# Side-chain swaps in a minibinder against an Amycolatopsis CdiI-domain protein

The target was the CdiI immunity protein domain-containing protein from Amycolatopsis.

Target sequence: MTEFERYLRRAAEYHDDHPDQREGQAAFNQLKRERPDLAAEIRGTDLDPFDDSERLPAFLDHLATRMTRTVHLHPGKATA

Starting binder sequence: MKELKKFAFKYIDENKDKLSQEERDALYLFAAFGGSKSFKKMMEEDLSESAKRAVNKVIELFKNQ

A model of the two together, with the target as the first chain:
């Protein structure tokens, strides 16, 4: 699975744990947890969905181009 | 929405070898944001026909379980 696919799953889980947040707010906060470098680049730009969830499509398209590494959903029990 | 979200993630996990990357991305987006205005706009404007079919199939399977 790609880094972006893992991010989407984790963003959904994060929002389930923070149901008072808007979708864009939760999506940005999860990015900040996984990729603070990308979050810093996006913050305050037209891609920032934090206060405007209508920006989510552009935000997510951007992440899809930047989060392309192959990752594992469950790194395994032996992962320290 | 939590039940549909769980069903969608389960469907992806069970069918990942049969799904294109584009279809998987659309299903992950649906599972994460499917109840939002943003996702409705994406369905209408951004997703390919195969991606839209994958999302609609998951919705139909969920309704019929």
């Amino acid at each position: 699975m790609t880094e972006f696919e893992r991010y989407l799953r984790r963003a959904a889980e994060y929002h389930d744990d923070h149901p008072d947040q808007r979708e864009g707010q939760a999506a940005f906060n999860q990015l900040k947890r996984e990729r603070p470098d990308l979050a810093a680049e996006i913050r305050g730009t037209d891609l920032d969905p934090f206060d405007d969830s209508e920006r989510l499509p552009a935000f997510l398209d951007h992440l899809a181009t930047r989060m392309t590494r192959t990752v594992h959903l469950h790194p395994g029990k032996a992962t320290a | 929405m939590k039940e549909l979200k769980k069903f969608a993630f389960k469907y992806i996990d069970e069918n990942k070898d049969k799904l294109s990357q584009e279809e998987r991305d659309a299903l992950y987006l649906f599972a994460a944001f499917g109840g939002s205005k943003s996702f409705k706009k994406m369905m209408e404007e951004d997703l390919s026909e195969s991606a839209k079919r994958a999302v609609n199939k998951v919705i139909e399977l969920f309704k019929n379980q």

Every structure and every effect on binding described here was predicted by computation rather than measured.

## 1. S38V

Ser38, in the binder's third helix, hydrogen-bonded to the backbone of target Ser53 and lay against Leu56 and Pro57. With valine there, predicted affinity increased, and the candidate became the running best. Val38 gave up the hydrogen bond but kept the other contacts, which suggested that this nonpolar patch preferred a nonpolar partner.

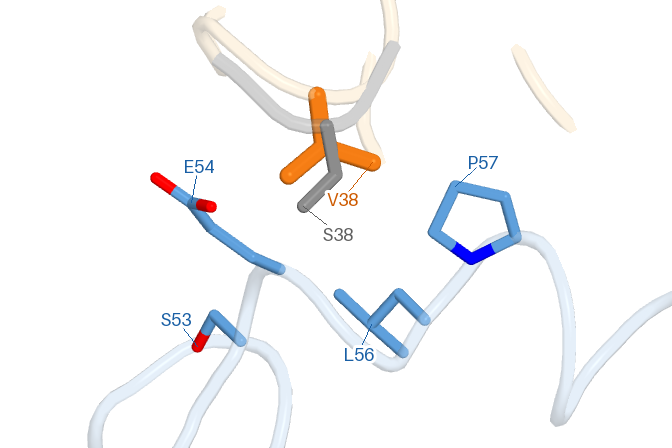
S38V beside target Ser53, Glu54, Leu56 and Pro57, with the old side chain in gray, the new one in orange and target residues in blue. Dashes in these pictures mark polar contacts in a single prediction; the text counts only contacts that most of the models share.

## 2. K2R + Y28F

Binder Lys2, in the first helix, touched target Asp16. Tyr28, in the second, rested on target Glu5, Leu8 and Arg9 and hydrogen-bonded to Arg9. The pair was predicted to be harmful and was dropped. Arg2 only grazed Asp16, while Phe28 kept the ring contacts without the hydrogen bond. Either loss could have been responsible.

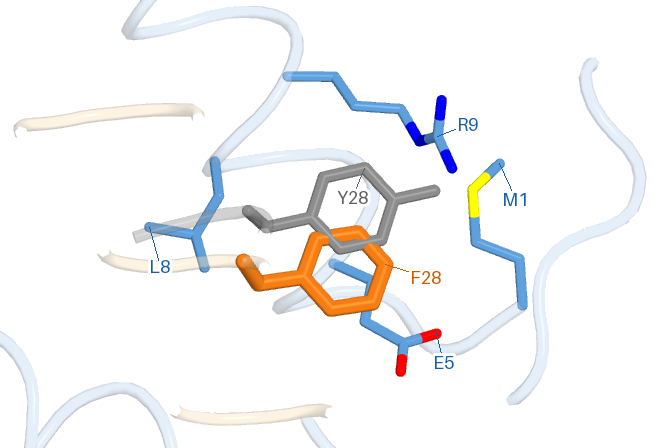
Y28F with target Met1, Glu5, Leu8 and Arg9.

## 3. F9L + D25R

Phe9, in the binder's first helix, contacted target Arg9 and Ala12, and Asp25, in the second, sat near the similarly charged target Glu5. Computed binding went up sharply, and both swaps were kept. Leu9 retained only the Arg9 contact, and Arg25 reached target Phe4, although binder Gln21 and Tyr28 lost their hydrogen bonds to the target. The new packing or relief of repulsion may have helped, but neither swap was tested alone.

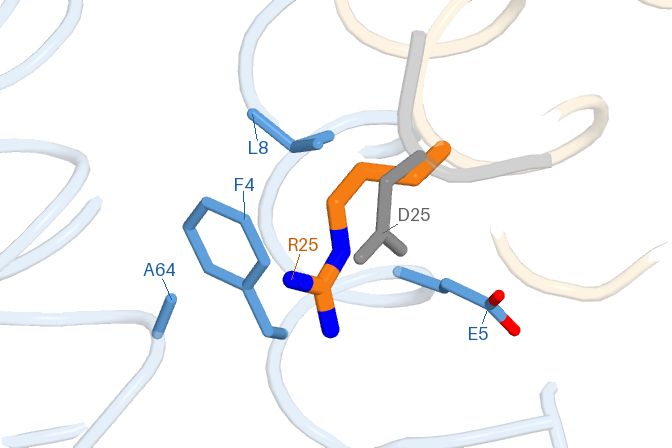
D25R with target Phe4, Glu5, Leu8 and Ala64.

## 4. K16A

Lys16, in the binder's first helix, had no lasting contact with the target. Predicted binding was essentially unchanged by alanine, and the running best stood. Ala16 was no more engaged, which probably explained the indifference.

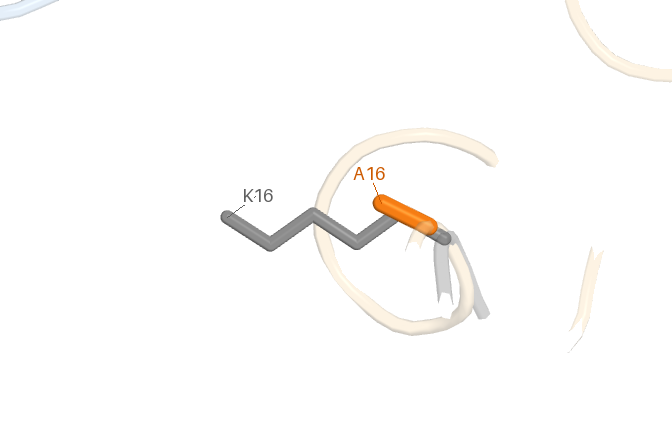
K16A, with no target residue near enough to draw.

## 5. S36K

Ser36, in a binder loop, leaned on target Glu23. Lysine was predicted to diminish binding and was not kept. It touched Glu23 without forming a salt bridge, despite the opposite charges. Elsewhere, binder Lys5 gained contact with target Ala12 and binder Met42 with target Leu60, while binder Val38 lost touch with target Ser53. These mixed shifts gave no clear explanation.

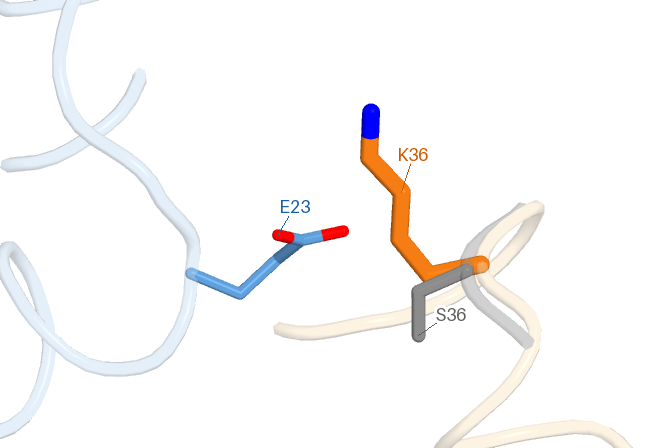
S36K next to target Glu23.

## 6. R24E

Arg24, in the binder's second helix, formed a salt bridge with target Glu5. Predicted affinity decreased steeply with glutamate, so arginine stayed. Glu24 placed a negative charge beside Glu5, and exchanging attraction for repulsion was the likely cause.

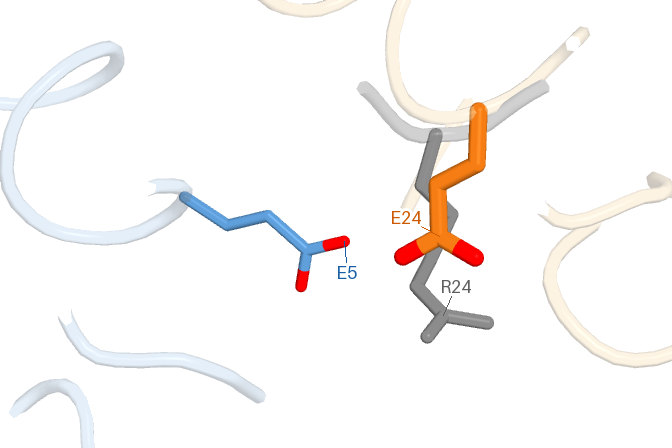
R24E next to target Glu5.

## 7. M43F + L47F

Neither Met43, in the binder's third helix, nor Leu47, in a loop, touched the target consistently. Together the swaps were predicted to be helpful, and they entered the running best. The phenylalanines made no stable target contacts either, so the interface did not explain the gain. An effect on the binder's own fold was one possibility.

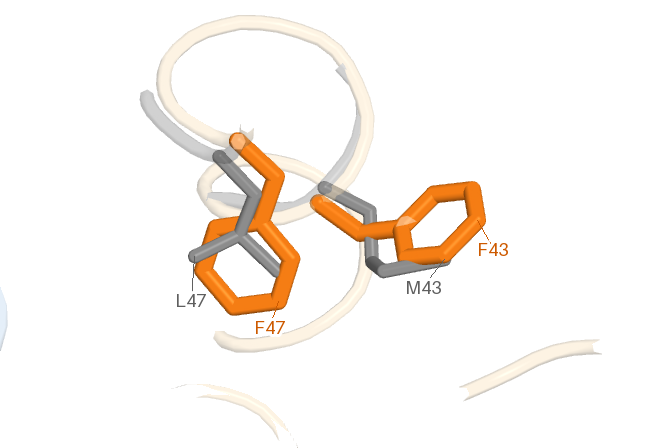
M43F + L47F, with no target residue near enough to draw.

## 8. F33S

Phe33, in the binder's second helix, nestled against target Ala27, Leu56 and Leu60. Serine greatly reduced predicted binding and was discarded. It merely brushed target Glu23, probably leaving the hydrophobic patch poorly covered. New contacts from binder Leu29 to target Leu60 and from binder Ser36 to Glu23, the latter a hydrogen bond, did not compensate.

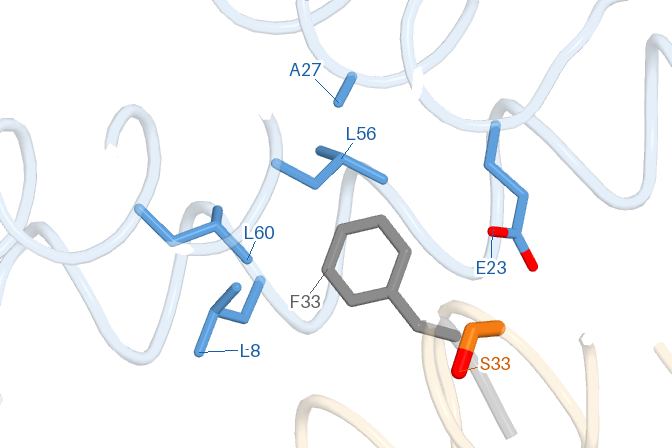
F33S with target Leu8, Glu23, Ala27, Leu56 and Leu60.

## 9. Y28I + F33I

This candidate replaced binder Tyr28, which lay across target Glu5, Leu8 and Arg9, and binder Phe33, which covered target Ala27, Leu56 and Leu60. Computed binding went far down, and neither swap was kept. The binder could not be placed reliably on the target, so its new contacts were unknown. Isoleucine, shorter and branched near the backbone, may have been a poor substitute for either ring.

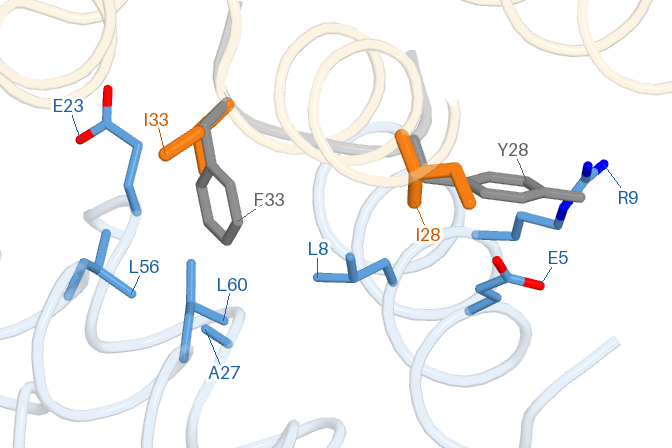
Y28I + F33I with target Glu5, Leu8, Arg9, Glu23, Ala27, Leu56 and Leu60.

## 10. Y28M

Here binder Tyr28, still against target Glu5, Leu8 and Arg9, was changed alone. The swap was predicted to be very harmful, and tyrosine remained. Met28 reached Glu5 and Leu8 but not Arg9, suggesting that a flexible chain could not replace the broad face of the ring.

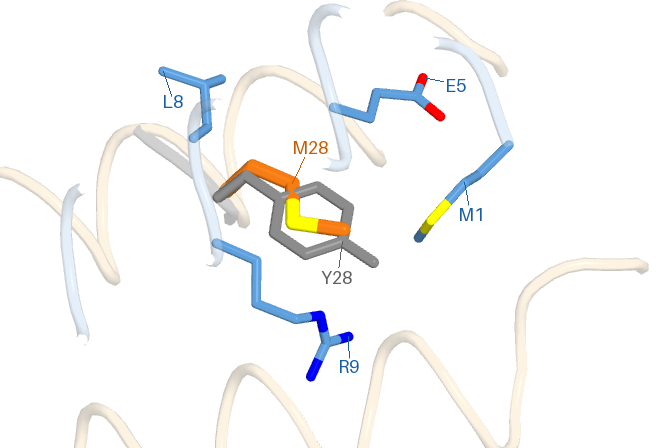
Y28M with target Met1, Glu5, Leu8 and Arg9.

## 11. L29R

Leu29, in the binder's second helix, touched target Leu8. Predicted affinity decreased with arginine, and the running best was retained. Arg29 kept Leu8, reached target Leu60 and formed a salt bridge with target Asp61, while binder Val38 lost target Ser53. The cost of placing a charge between leucines may have outweighed the added contacts.

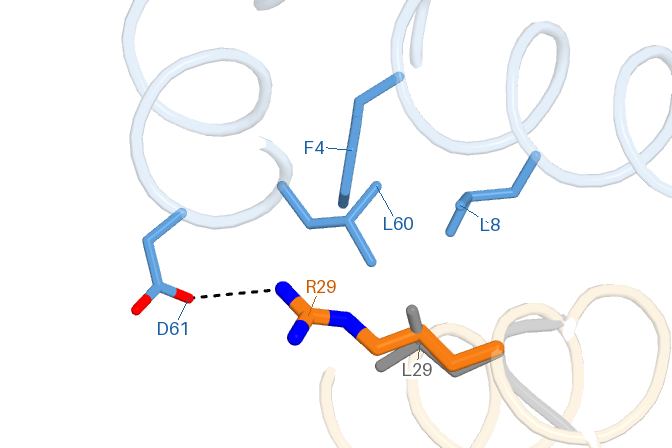
L29R with target Phe4, Leu8, Leu60 and Asp61.

## 12. R25M + M42Q

In the running best, binder Arg25 touched target Phe4 and now also formed a salt bridge with Asp61. Met42, in the binder's third helix, rested on target Pro57 and Leu60. The pair was predicted to diminish binding greatly and was dropped. Met25 kept Phe4 without the bridge, Gln42 kept only Pro57, and binder Val38 traded target Leu56 for Glu54. Poorer hydrophobic packing by the third helix was a plausible cause, though the swaps' effects could not be separated.

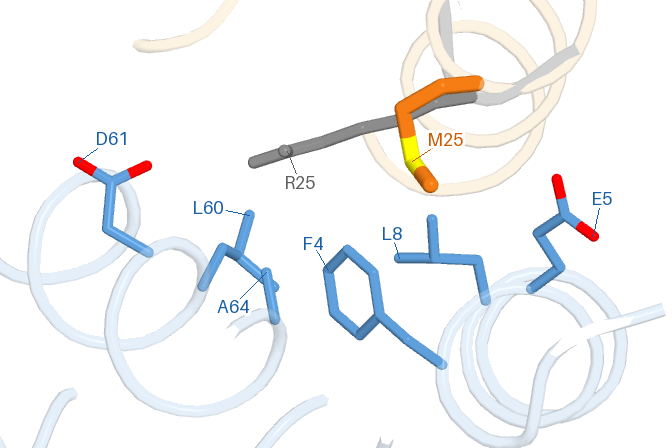
R25M with target Phe4, Glu5, Leu8, Leu60, Asp61 and Ala64.

## 13. L9D + Y28R

Binder Leu9 and Tyr28 both touched target Arg9, and the tyrosine also met Glu5 and Leu8. Predicted binding was much reduced, so neither swap was carried forward. Asp9 formed a salt bridge with Arg9, as binder Lys5 did with target Asp16, but Arg28 stopped packing against Arg9 and brought a positive charge near it. As with Y28M, losing the ring probably contributed.

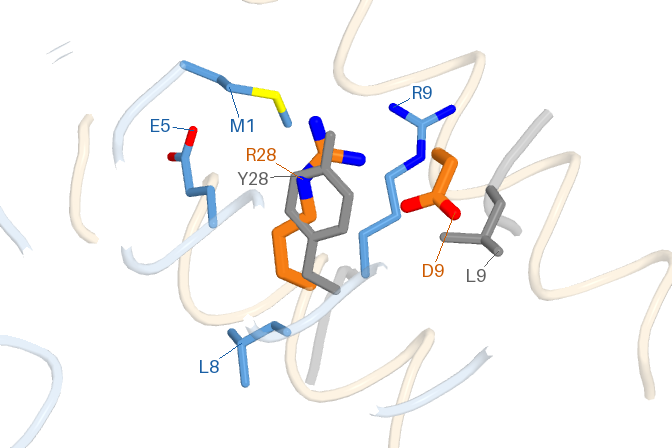
L9D + Y28R with target Met1, Glu5, Leu8 and Arg9.

## 14. R25S + V38A

Binder Arg25 engaged target Phe4 and Asp61, while binder Val38 sat against target Ser53, Leu56 and Pro57. With both shortened, computed binding went down, and the candidate was set aside. Ser25 only skimmed target Glu5 and Leu8, Ala38 lost Ser53, and binder Asp46 came near the similarly charged Asp61. Reduced packing at either swapped position could have accounted for the result.

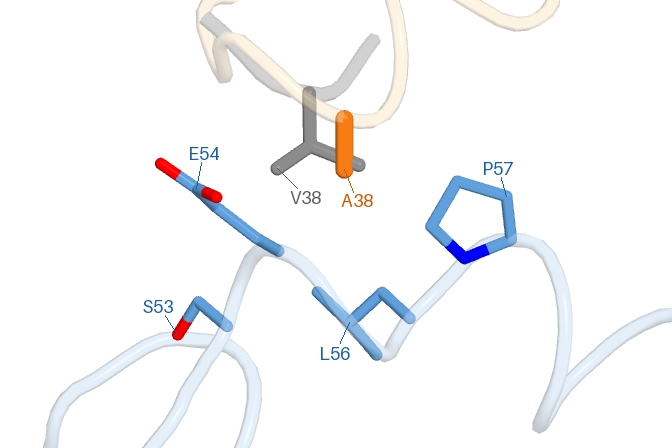
V38A with target Ser53, Glu54, Leu56 and Pro57.

## 15. R25E

This swap reversed the charge of binder Arg25, the neighbor of target Phe4 and salt-bridge partner of Asp61. It was predicted to boost binding and joined the running best. Glu25 fitted against target Phe4, Glu5 and Leu8, despite sharing Glu5's charge. Binder Arg24 added packing against Glu5, and the backbone of binder Ala32 hydrogen-bonded to target His15, though binder Leu9, Phe33 and Val38 lost contacts. Fit seemed to matter more than charge at this position.

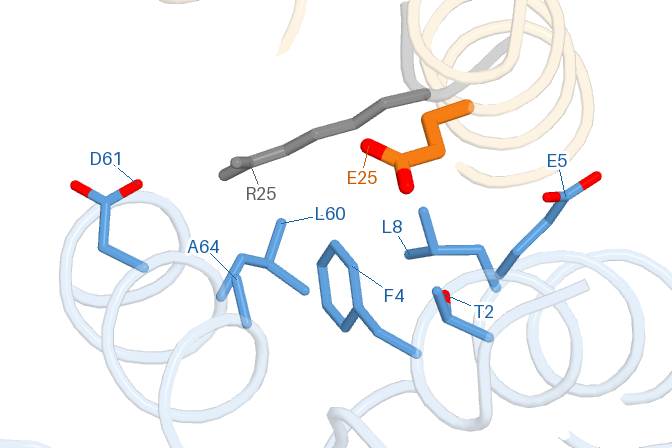
R25E with target Thr2, Phe4, Glu5, Leu8, Leu60, Asp61 and Ala64.

## 16. D46E

Asp46, in the binder's third helix, made glancing contact with target Pro57. Glutamate was predicted to be harmless but offered no clear gain, and it was not kept. The longer side chain lay near the negative charge of target Asp61, apparently at little cost, perhaps because it was at the edge of the interface.

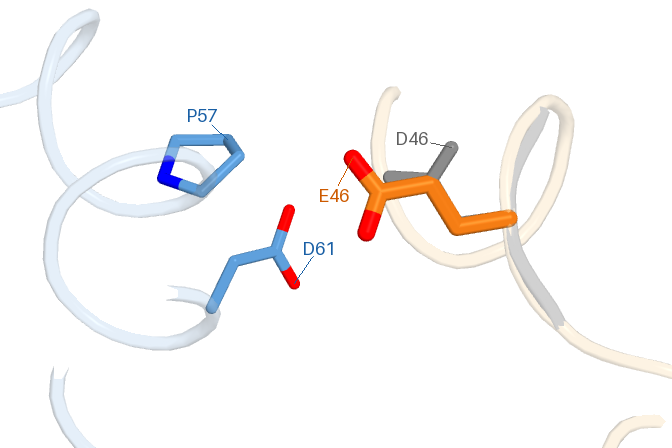
D46E with target Pro57 and Asp61.

## 17. A31V

Ala31, in the binder's second helix, scarcely reached target Ala12. Predicted affinity decreased with valine, so alanine stayed. Val31 made no firmer contact. Binder Glu25 lost target Leu8 and binder Ala32 lost its hydrogen bond to target His15, although binder Tyr28 and Phe33 gained target Met1 and Leu60, respectively. The branched side chain may have shifted how the helix sat.

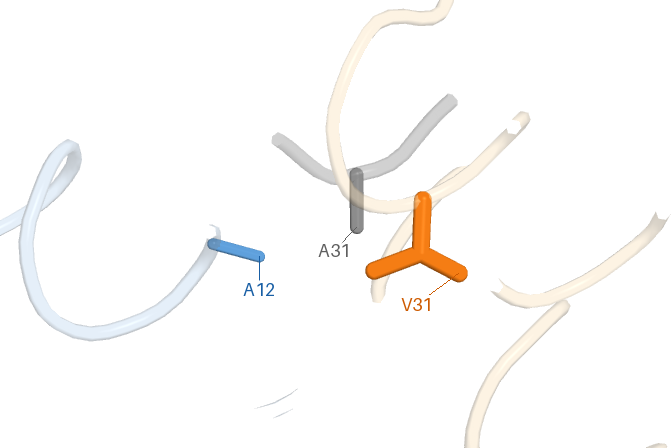
A31V next to target Ala12.

## The final design and what the predictions favored

The best design overall was candidate 15, which carried F9L + D25E + S38V + M43F + L47F relative to the start. Its predicted binding was greatly improved, and its interface was modelled with confidence.

Final binder sequence: MKELKKFALKYIDENKDKLSQEEREALYLFAAFGGSKVFKKMFEEDFSESAKRAVNKVIELFKNQ

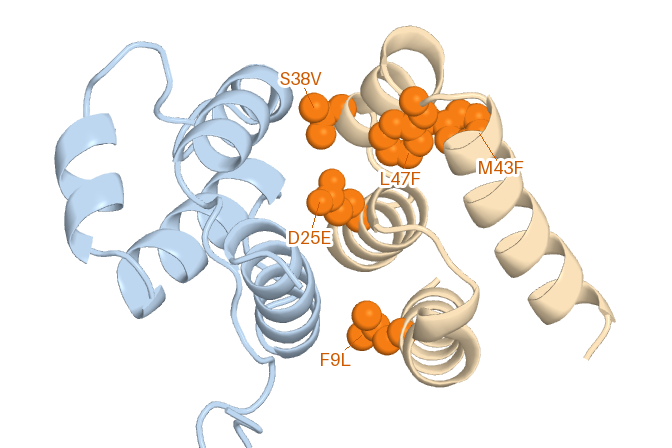
The whole final complex, with the target in pale blue, the binder in pale orange and side chains that differ from the start as orange spheres.

The predictions favored an interface built on the binder's second helix. Its clearest needs were a positive Arg24 paired with target Glu5, an aromatic Tyr28 across target Glu5, Leu8 and Arg9, and a large hydrophobic Phe33 against target Ala27 and Leu56. Nearby, nonpolar leucine was preferred at binder position 29 and small alanine at 31. At position 25, a glutamate lying against target Phe4, Glu5 and Leu8 did better than a salt-bridging arginine.

In the binder's third helix, the predictions favored nonpolar cover for target Leu56, Pro57 and Leu60, supplied by Val38 and, less certainly, Met42. Binder Phe43 and Phe47 were favored as a pair without steady target contact, and the separate contribution of binder Leu9 remained unknown.

The changes to avoid in the binder, according to the predictions, were a negative charge at 24, loss of the ring at 28 or 33, valine at 31, arginine at 29 and lysine at 36. A new salt bridge was not enough to ensure better computed binding.